Interviewer: The target is a [ribosomal protein bS18]-alanine N-acetyltransferase from Methylophilaceae, possibly one domain of it: MRMEDLDTIMAIEQHIYPYPWTRGNFKDALNSGYSAWLLMHNEAIIGYSLMMLVLDEAHLLNLSIAKAYQKQGLGRYLLEYMVEIAKNNQMANMFLEVRPSNLSAIALYENMGFNEMAIRRGYYPAANGREDAVLMGLAL

The starting nanobody is: QVQLQESGGGLVQAGGSLRLSCAVSGISGIIYAEYWYRQAPGKQRELVAIIFLFGRTKYADSAKGRFTISRDNTKNTVYLQMDNLKPEDTAVYYCNALAPFKRYWGQGTQVTVSS

Modelled complex:
Amino acid sequence: MRMEDLDTIMAIEQHIYPYPWTRGNFKDALNSGYSAWLLMHNEAIIGYSLMMLVLDEAHLLNLSIAKAYQKQGLGRYLLEYMVEIAKNNQMANMFLEVRPSNLSAIALYENMGFNEMAIRRGYYPAANGREDAVLMGLAL
Amino acid sequence: QVQLQESGGGLVQAGGSLRLSCAVSGISGIIYAEYWYRQAPGKQRELVAIIFLFGRTKYADSAKGRFTISRDNTKNTVYLQMDNLKPEDTAVYYCNALAPFKRYWGQGTQVTVSS
């Protein structure tokens, strides 16, 4: 992922999320040297993922598939790729946060071997206030 | 309005102890790791200790066995207990917090160890 990809990424991000990352968030991640990857189909960006590597911990920050390509196993495909990158970089664990209401993402993460480790109360914005975050971890 | 406020520095004789504190406020996200760094005059800033989100710790070789990093989640405060201090530990000590999009630094606190 490069700065020139951000126009396309922002269009996807804003289309699929009610509370998207800002362009500034993506810029900050790239400028900080985060591990940032694209999923490509016929030269088109159809997904992306970003993780932060901190010593021996990987923190999966964003895993996104364009709406037209969802529910085709591509989320799992991209997540498996990010796990292999983390392993190749000698990471001992991968952690992520997810909304409890995101049942399909939780099912994906459980199927990949992630376990719930904690709940952060009121972490996410929501229509009627705040939603908790479920923190999950995977031993690598 | 993120603020990291170090305190607990000062002058101490060799062999003494100090406990540094870093109060963290205004961060609206998850903090993945908190760090203590130090910088002596004319030297590069060096890592001293790390505490991770779930309490795992790591230390620089110069700090192992003498320094202990800990966190009180109820006070949002990170500590560095420094024992058996030596003159070479004299430095400005900085706390640092790693959030999803930004690393935040404190202003630093001076530690001076006299012989």

Where is the site?

Designer: It spans target strand residues including M52, V54, E57, H59, L61, F95 and E97, loop residues W21, Y34, L55, D56 and Y123, and helical residues from N25 to S32. All structures and outcomes here are computed, not measured. Numbering runs sequentially along each chain, without an antibody scheme.

Interviewer: The first step is A33G/P100R/K102R, in CDR1 and CDR3. The starting nanobody cannot be placed reliably, so there are no old contacts to describe. What happens?

Designer: A large predicted gain makes this the reference, the design that the next change builds on. R100 rests against target W21 and L61, hydrogen-bonds to Y123 and the L61 backbone, and makes a backbone hydrogen bond with Y34. R102 grazes target D28 and Y34, while G33 has no consistent partner. R100 is the most engaged, but the credit cannot be divided.

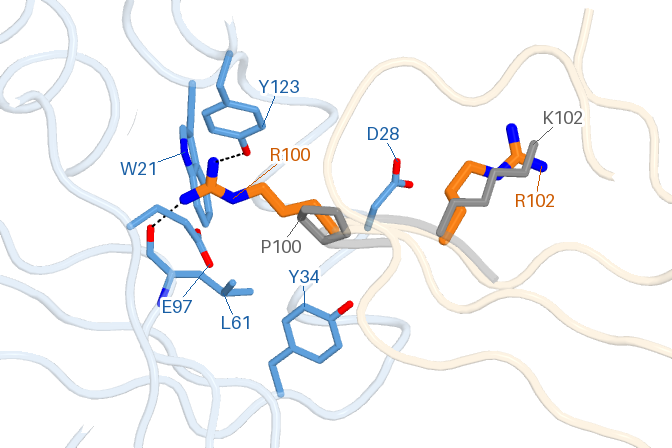
P100R/K102R near target W21, Y34, L61 and Y123, with old side chains gray, new ones orange and target residues blue. Throughout, dashed lines are the polar contacts of just the one model drawn; the description keeps to bonds found in a majority of the models.

Interviewer: F52S replaces a CDR2 ring that lies against target L55 and E57. How does serine compare?

Designer: It is predicted to strengthen binding and is kept. S52 hydrogen-bonds to target E57, as do the backbones of binder L53 and F54, and L53 meets target H59. Salt bridges from R56 and K58 to target E57 and D56 go, along with L98's contact with target V54. The small polar side chain probably lets the loop settle around the glutamate.

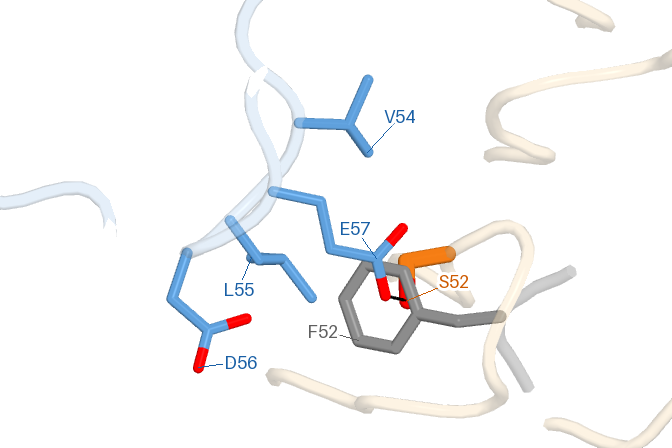
F52S beside target V54, L55, D56 and E57.

Interviewer: What about Y32N/L53T/R103F? Y32 contacts target M52, H59 and L61 and hydrogen-bonds to E97. L53 engages target E57 and H59, and R103 has a backbone hydrogen bond to target S32.

Designer: The predicted loss is large, so the reference stays. No reliable binding arrangement emerges. Removing the well-packed tyrosine is a plausible cause, though either other change could contribute.

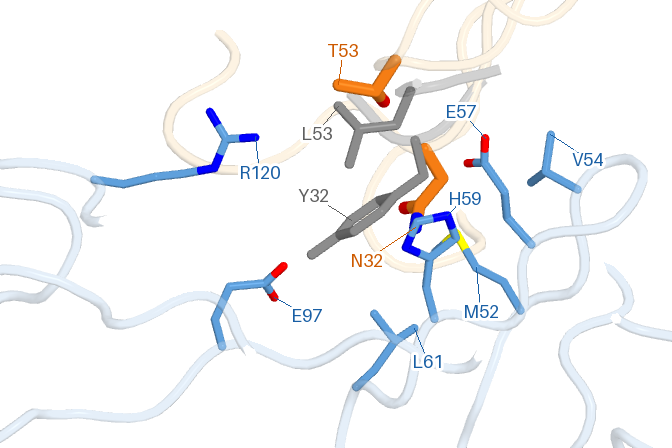
Y32N/L53T laid onto the earlier pose, near target M52, E57, H59, L61 and E97.

Interviewer: In E34F/R103H, binder E34 has no regular target contact, and R103 has that bond to target S32. What is the result?

Designer: The pair is predicted to be beneficial and becomes the reference. F34 also lacks a steady partner, H103 only brushes target S32, and binder S52 now packs against target E57. These contacts do little to explain the gain.

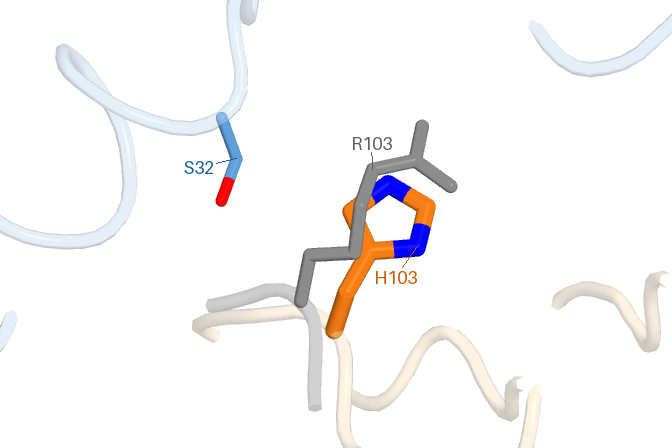
R103H next to target S32.

Interviewer: S28K/S52Y changes two serines, one grazing target R120 and the other bonded to target E57. How does it fare?

Designer: It is predicted to weaken binding greatly and is dropped. K28 skims target Y123, and Y52 leans on target L55. Some contacts appear, including R56's salt bridge to target E57, but L53 loses target E57 and H59, and Y32 loses target L61. This resembles the earlier F52 arrangement, suggesting that a ring here displaces CDR2.

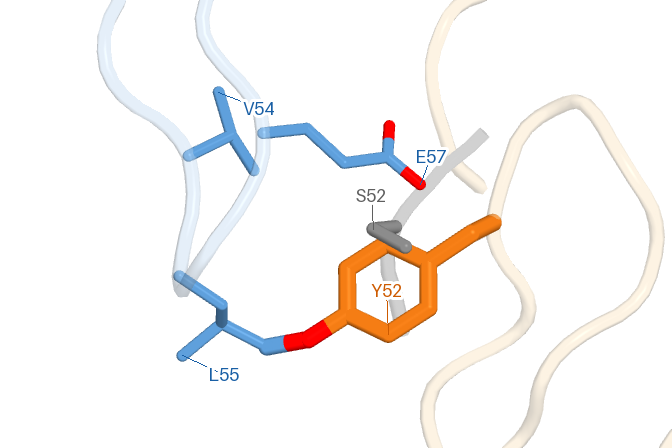
S52Y with target V54, L55 and E57.

Interviewer: And S52L/R100A? S52 bonds to target E57, while R100 hydrogen-bonds to target Y34, L61 and Y123 and now forms a salt bridge with E97.

Designer: That brings a predicted loss, and neither change is kept. L52 packs against target V54, L55 and E57, but the CDR2 hydrogen bonds to E57 disappear. A100 retains only the backbone bond to target Y34. Either change could be responsible.

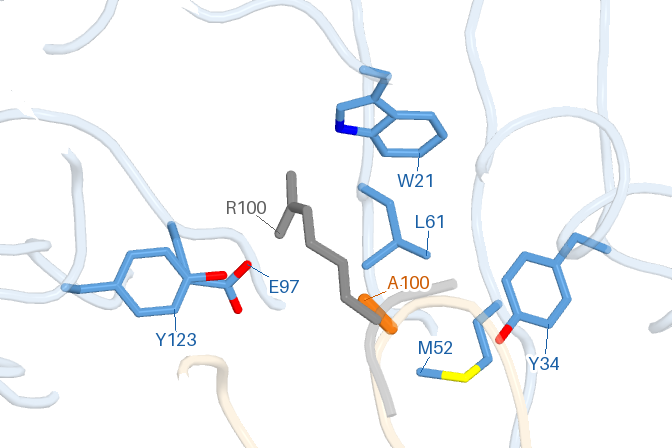
R100A among target Y34, L61, E97 and Y123.

Interviewer: Next is G29S/A99G. G29 lightly touches target R120 and Y123, and A99 has a backbone hydrogen bond to target Y34. What follows?

Designer: A predicted gain, and both changes enter the reference. S29 grazes target Y123, and G99 keeps the backbone bond. Binder I30 gains a backbone hydrogen bond to target Y123, while R100 loses its bond to that tyrosine. Exchanging glycines alters backbone freedom, so the benefit may come from loop shape.

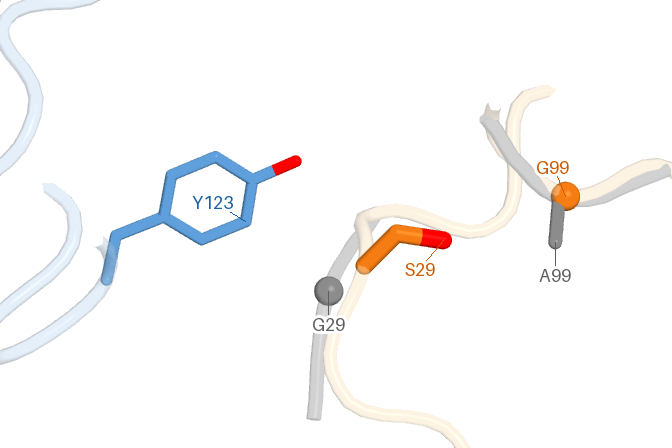
G29S/A99G with target Y123.

Interviewer: L53M alters the residue that lies against target H59 and bonds through its backbone to E57. Does it matter?

Designer: The change is predicted to be neutral, so leucine stays. Methionine makes the same contacts, as seems reasonable for a similarly sized hydrophobic side chain.

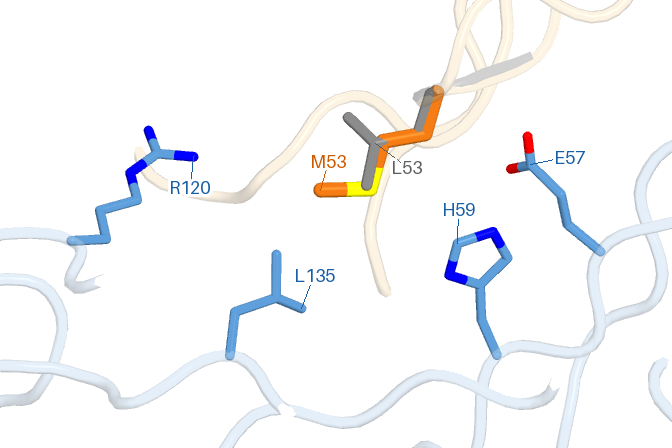
L53M near target E57, H59, R120 and L135.

Interviewer: S28 now has just a glancing contact with target Y123. What does S28T do?

Designer: Predicted binding is essentially unchanged, and the reference stands. Threonine touches that tyrosine just as lightly, so its extra methyl apparently finds little to do.

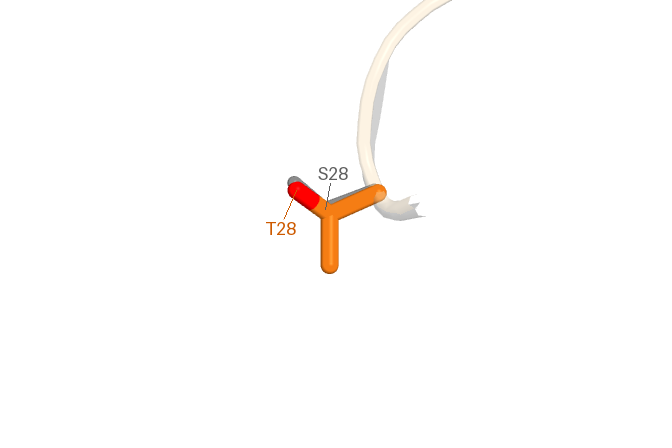
S28T, with no target residue close enough to draw.

Interviewer: Consider Y35W/S52T/F54L. Y35 brushes target V54, S52 bonds to target E57, and F54 packs against target E57, F95 and M117, with a backbone bond to E57.

Designer: Together they are predicted to be deleterious and are set aside. W35 packs against target V54, and T52 keeps its hydrogen bond while adding target V54 and L55. However, L54 misses target M117, and binder I30 and L53 lose their backbone bonds. Crowding at 52 or the smaller surface at 54 may outweigh the added packing.

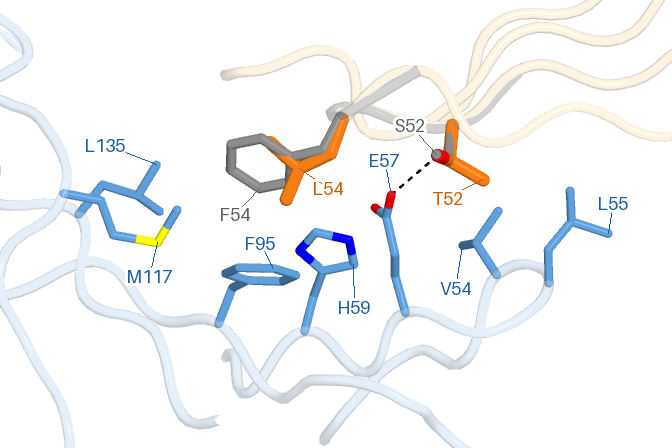
S52T/F54L facing target V54, L55, E57, F95 and M117.

Interviewer: How about S28K/I50T, where S28 skims target Y123 and I50 rests on target L55?

Designer: There is no appreciable predicted gain or loss, so the reference remains. Both new residues keep those contacts, although I30 loses its bond to target Y123. Lysine's being tolerated here points toward S52Y as the trouble in S28K/S52Y.

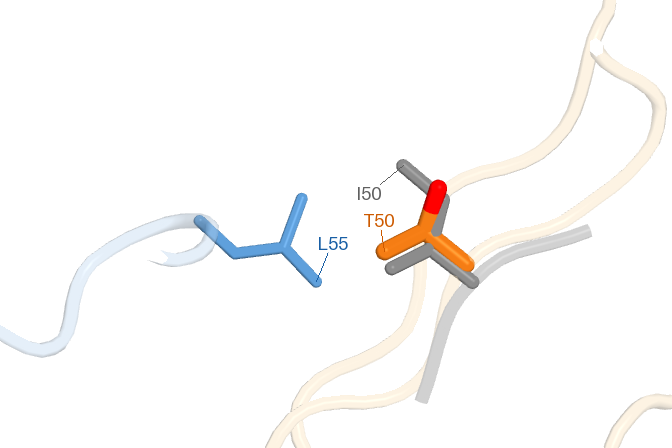
I50T beside target L55.

Interviewer: In S29F/K58P/H103N, S29 and H103 lightly touch target Y123 and S32, respectively, and K58 lies against target L55. What is predicted?

Designer: A large loss, and the changes are discarded. The nanobody can no longer be placed with confidence, so contacts offer no explanation. Proline might distort the backbone at the end of CDR2, or phenylalanine might crowd CDR1.

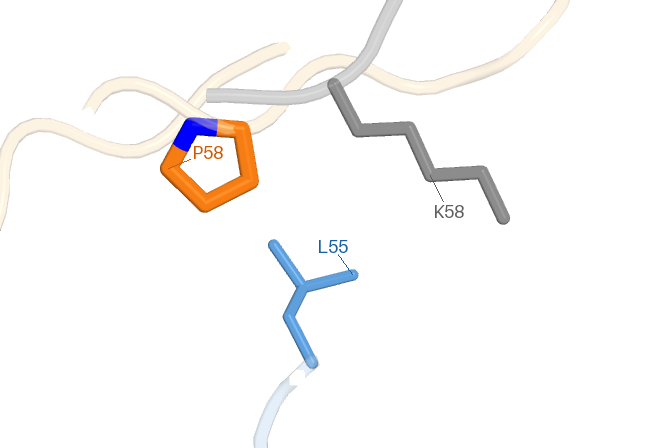
K58P with target L55.

Interviewer: Then S28I/R100Y/R102I? S28 grazes target Y123, R100 engages target Y34, L61 and E97, and R102 packs against target D28 with a backbone bond to Y34.

Designer: Binding is predicted to weaken sharply, so the reference holds. I28 remains peripheral. Y100 packs against target W21 and L61 and keeps the Y34 and L61 hydrogen bonds, but has no salt bridge. I102 loses its bond to target Y34, and binder F101 trades its backbone bond with target A29 for one with S32. Shifting CDR3, or removing both positive charges near acidic residues, may be costly.

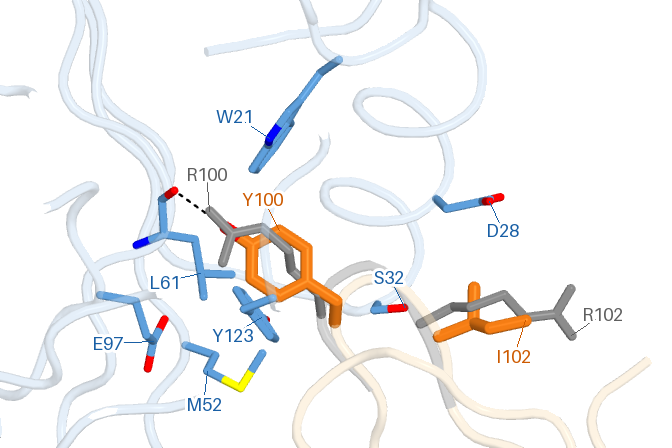
R100Y/R102I near target W21, D28, S32, L61 and E97.

Interviewer: R100P alone restores the starting proline, replacing the arginine that bonds to target Y34 and L61 and pairs with E97. How does that compare?

Designer: It is predicted to be neutral, and arginine stays. P100 keeps only the backbone bond to target Y34, while S29 gains packing with target Y123 and F101 a backbone bond to target S32. These may compensate. The salt bridge thus looks dispensable here, which cautions against crediting R100 for the first step's gain.

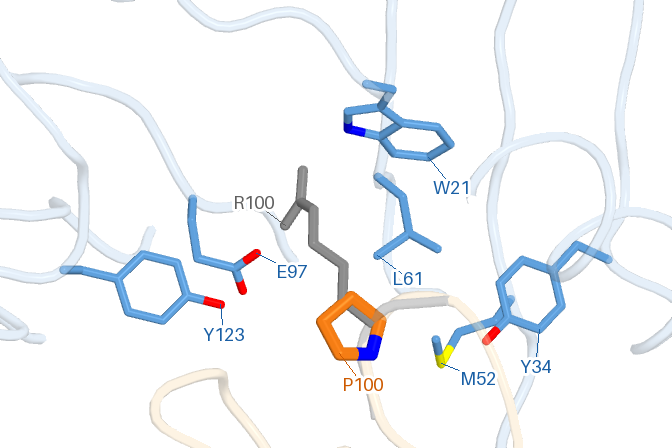
R100P among target W21, Y34, L61 and E97.

Interviewer: What of S52F/R56P/L98Q? S52 bonds to target E57, R56 contacts target L55 and forms a salt bridge with D56, and L98 sits against target Y34 and M52.

Designer: This step is predicted to be strongly deleterious and is not adopted. F52 packs against target V54, L55 and E57 without a hydrogen bond, P56 merely skims target E57, and Q98 keeps only target M52. Binder I30 and L53 lose their backbone bonds. That fits bulk at 52 disturbing CDR2 again, though the other changes also remove contacts.

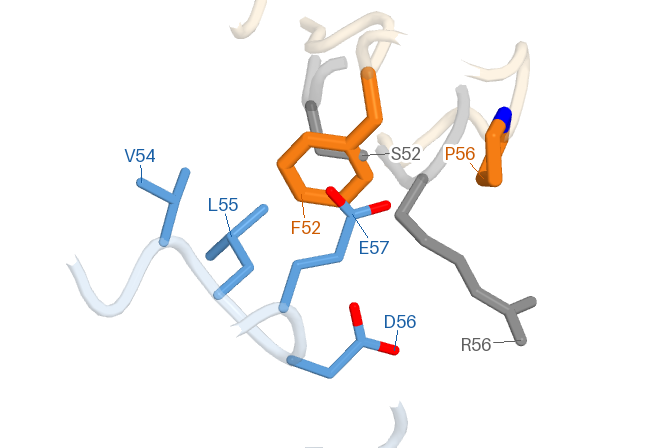
S52F/R56P alongside target V54, L55, D56 and E57.

Interviewer: And S52H/F54Y/L98F? S52 and F54 bond to target E57, F54 also covers target F95 and M117, and L98 meets target Y34 and M52.

Designer: A large predicted loss leaves the reference in place. There is no dependable pose to inspect. All three side chains grow, so overcrowding is possible, but no single change can be blamed.

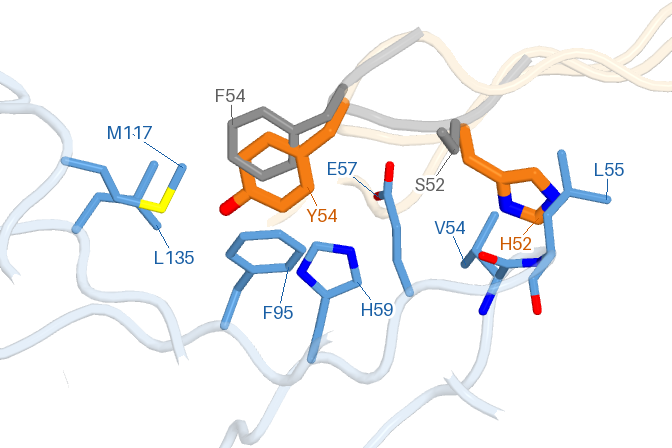
S52H/F54Y laid onto the earlier pose, near target V54, L55, E57, F95 and M117.

Interviewer: Which design is best overall?

Designer: The one carrying G29S/A33G/E34F/F52S/A99G/P100R/K102R/R103H, which has a confidently modelled interface and a large predicted gain over the start: QVQLQESGGGLVQAGGSLRLSCAVSGISSIIYGFYWYRQAPGKQRELVAIISLFGRTKYADSAKGRFTISRDNTKNTVYLQMDNLKPEDTAVYYCNALGRFRHYWGQGTQVTVSS

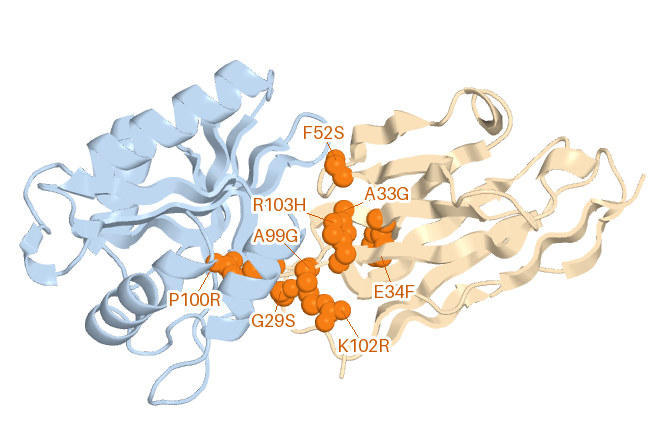
The final complex, with the target pale blue, the binder pale orange and side chains that differ from the start as orange spheres.

Interviewer: What does this target want from a binder?

Designer: The predictions most clearly favor a small polar serine at binder 52, which joins the backbones of 53 and 54 in bonding to target E57. Around it, they favor leucine or methionine at 53 against target H59, and phenylalanine at 54 against target F95 and M117. Binder I50, R56 and K58 line target L55, with R56 also pairing with target D56.

In CDR1, I30 meets target Y123, and Y32 offers an aromatic surface and a hydrogen bond to target E97. In CDR3, hydrophobic L98 and the backbones of G99, R100 and R102 engage target Y34, while F101 covers target W21 and N25. Most of these preferences rest on modelled contacts or combined changes. Position 28 tolerates some variety, and 100 accepts arginine or proline.

The predictions disfavor enlarging 52 and, less certainly, removing the rings at 32 and 54, putting proline at 56 or 58, or replacing the arginines at 100 and 102 together.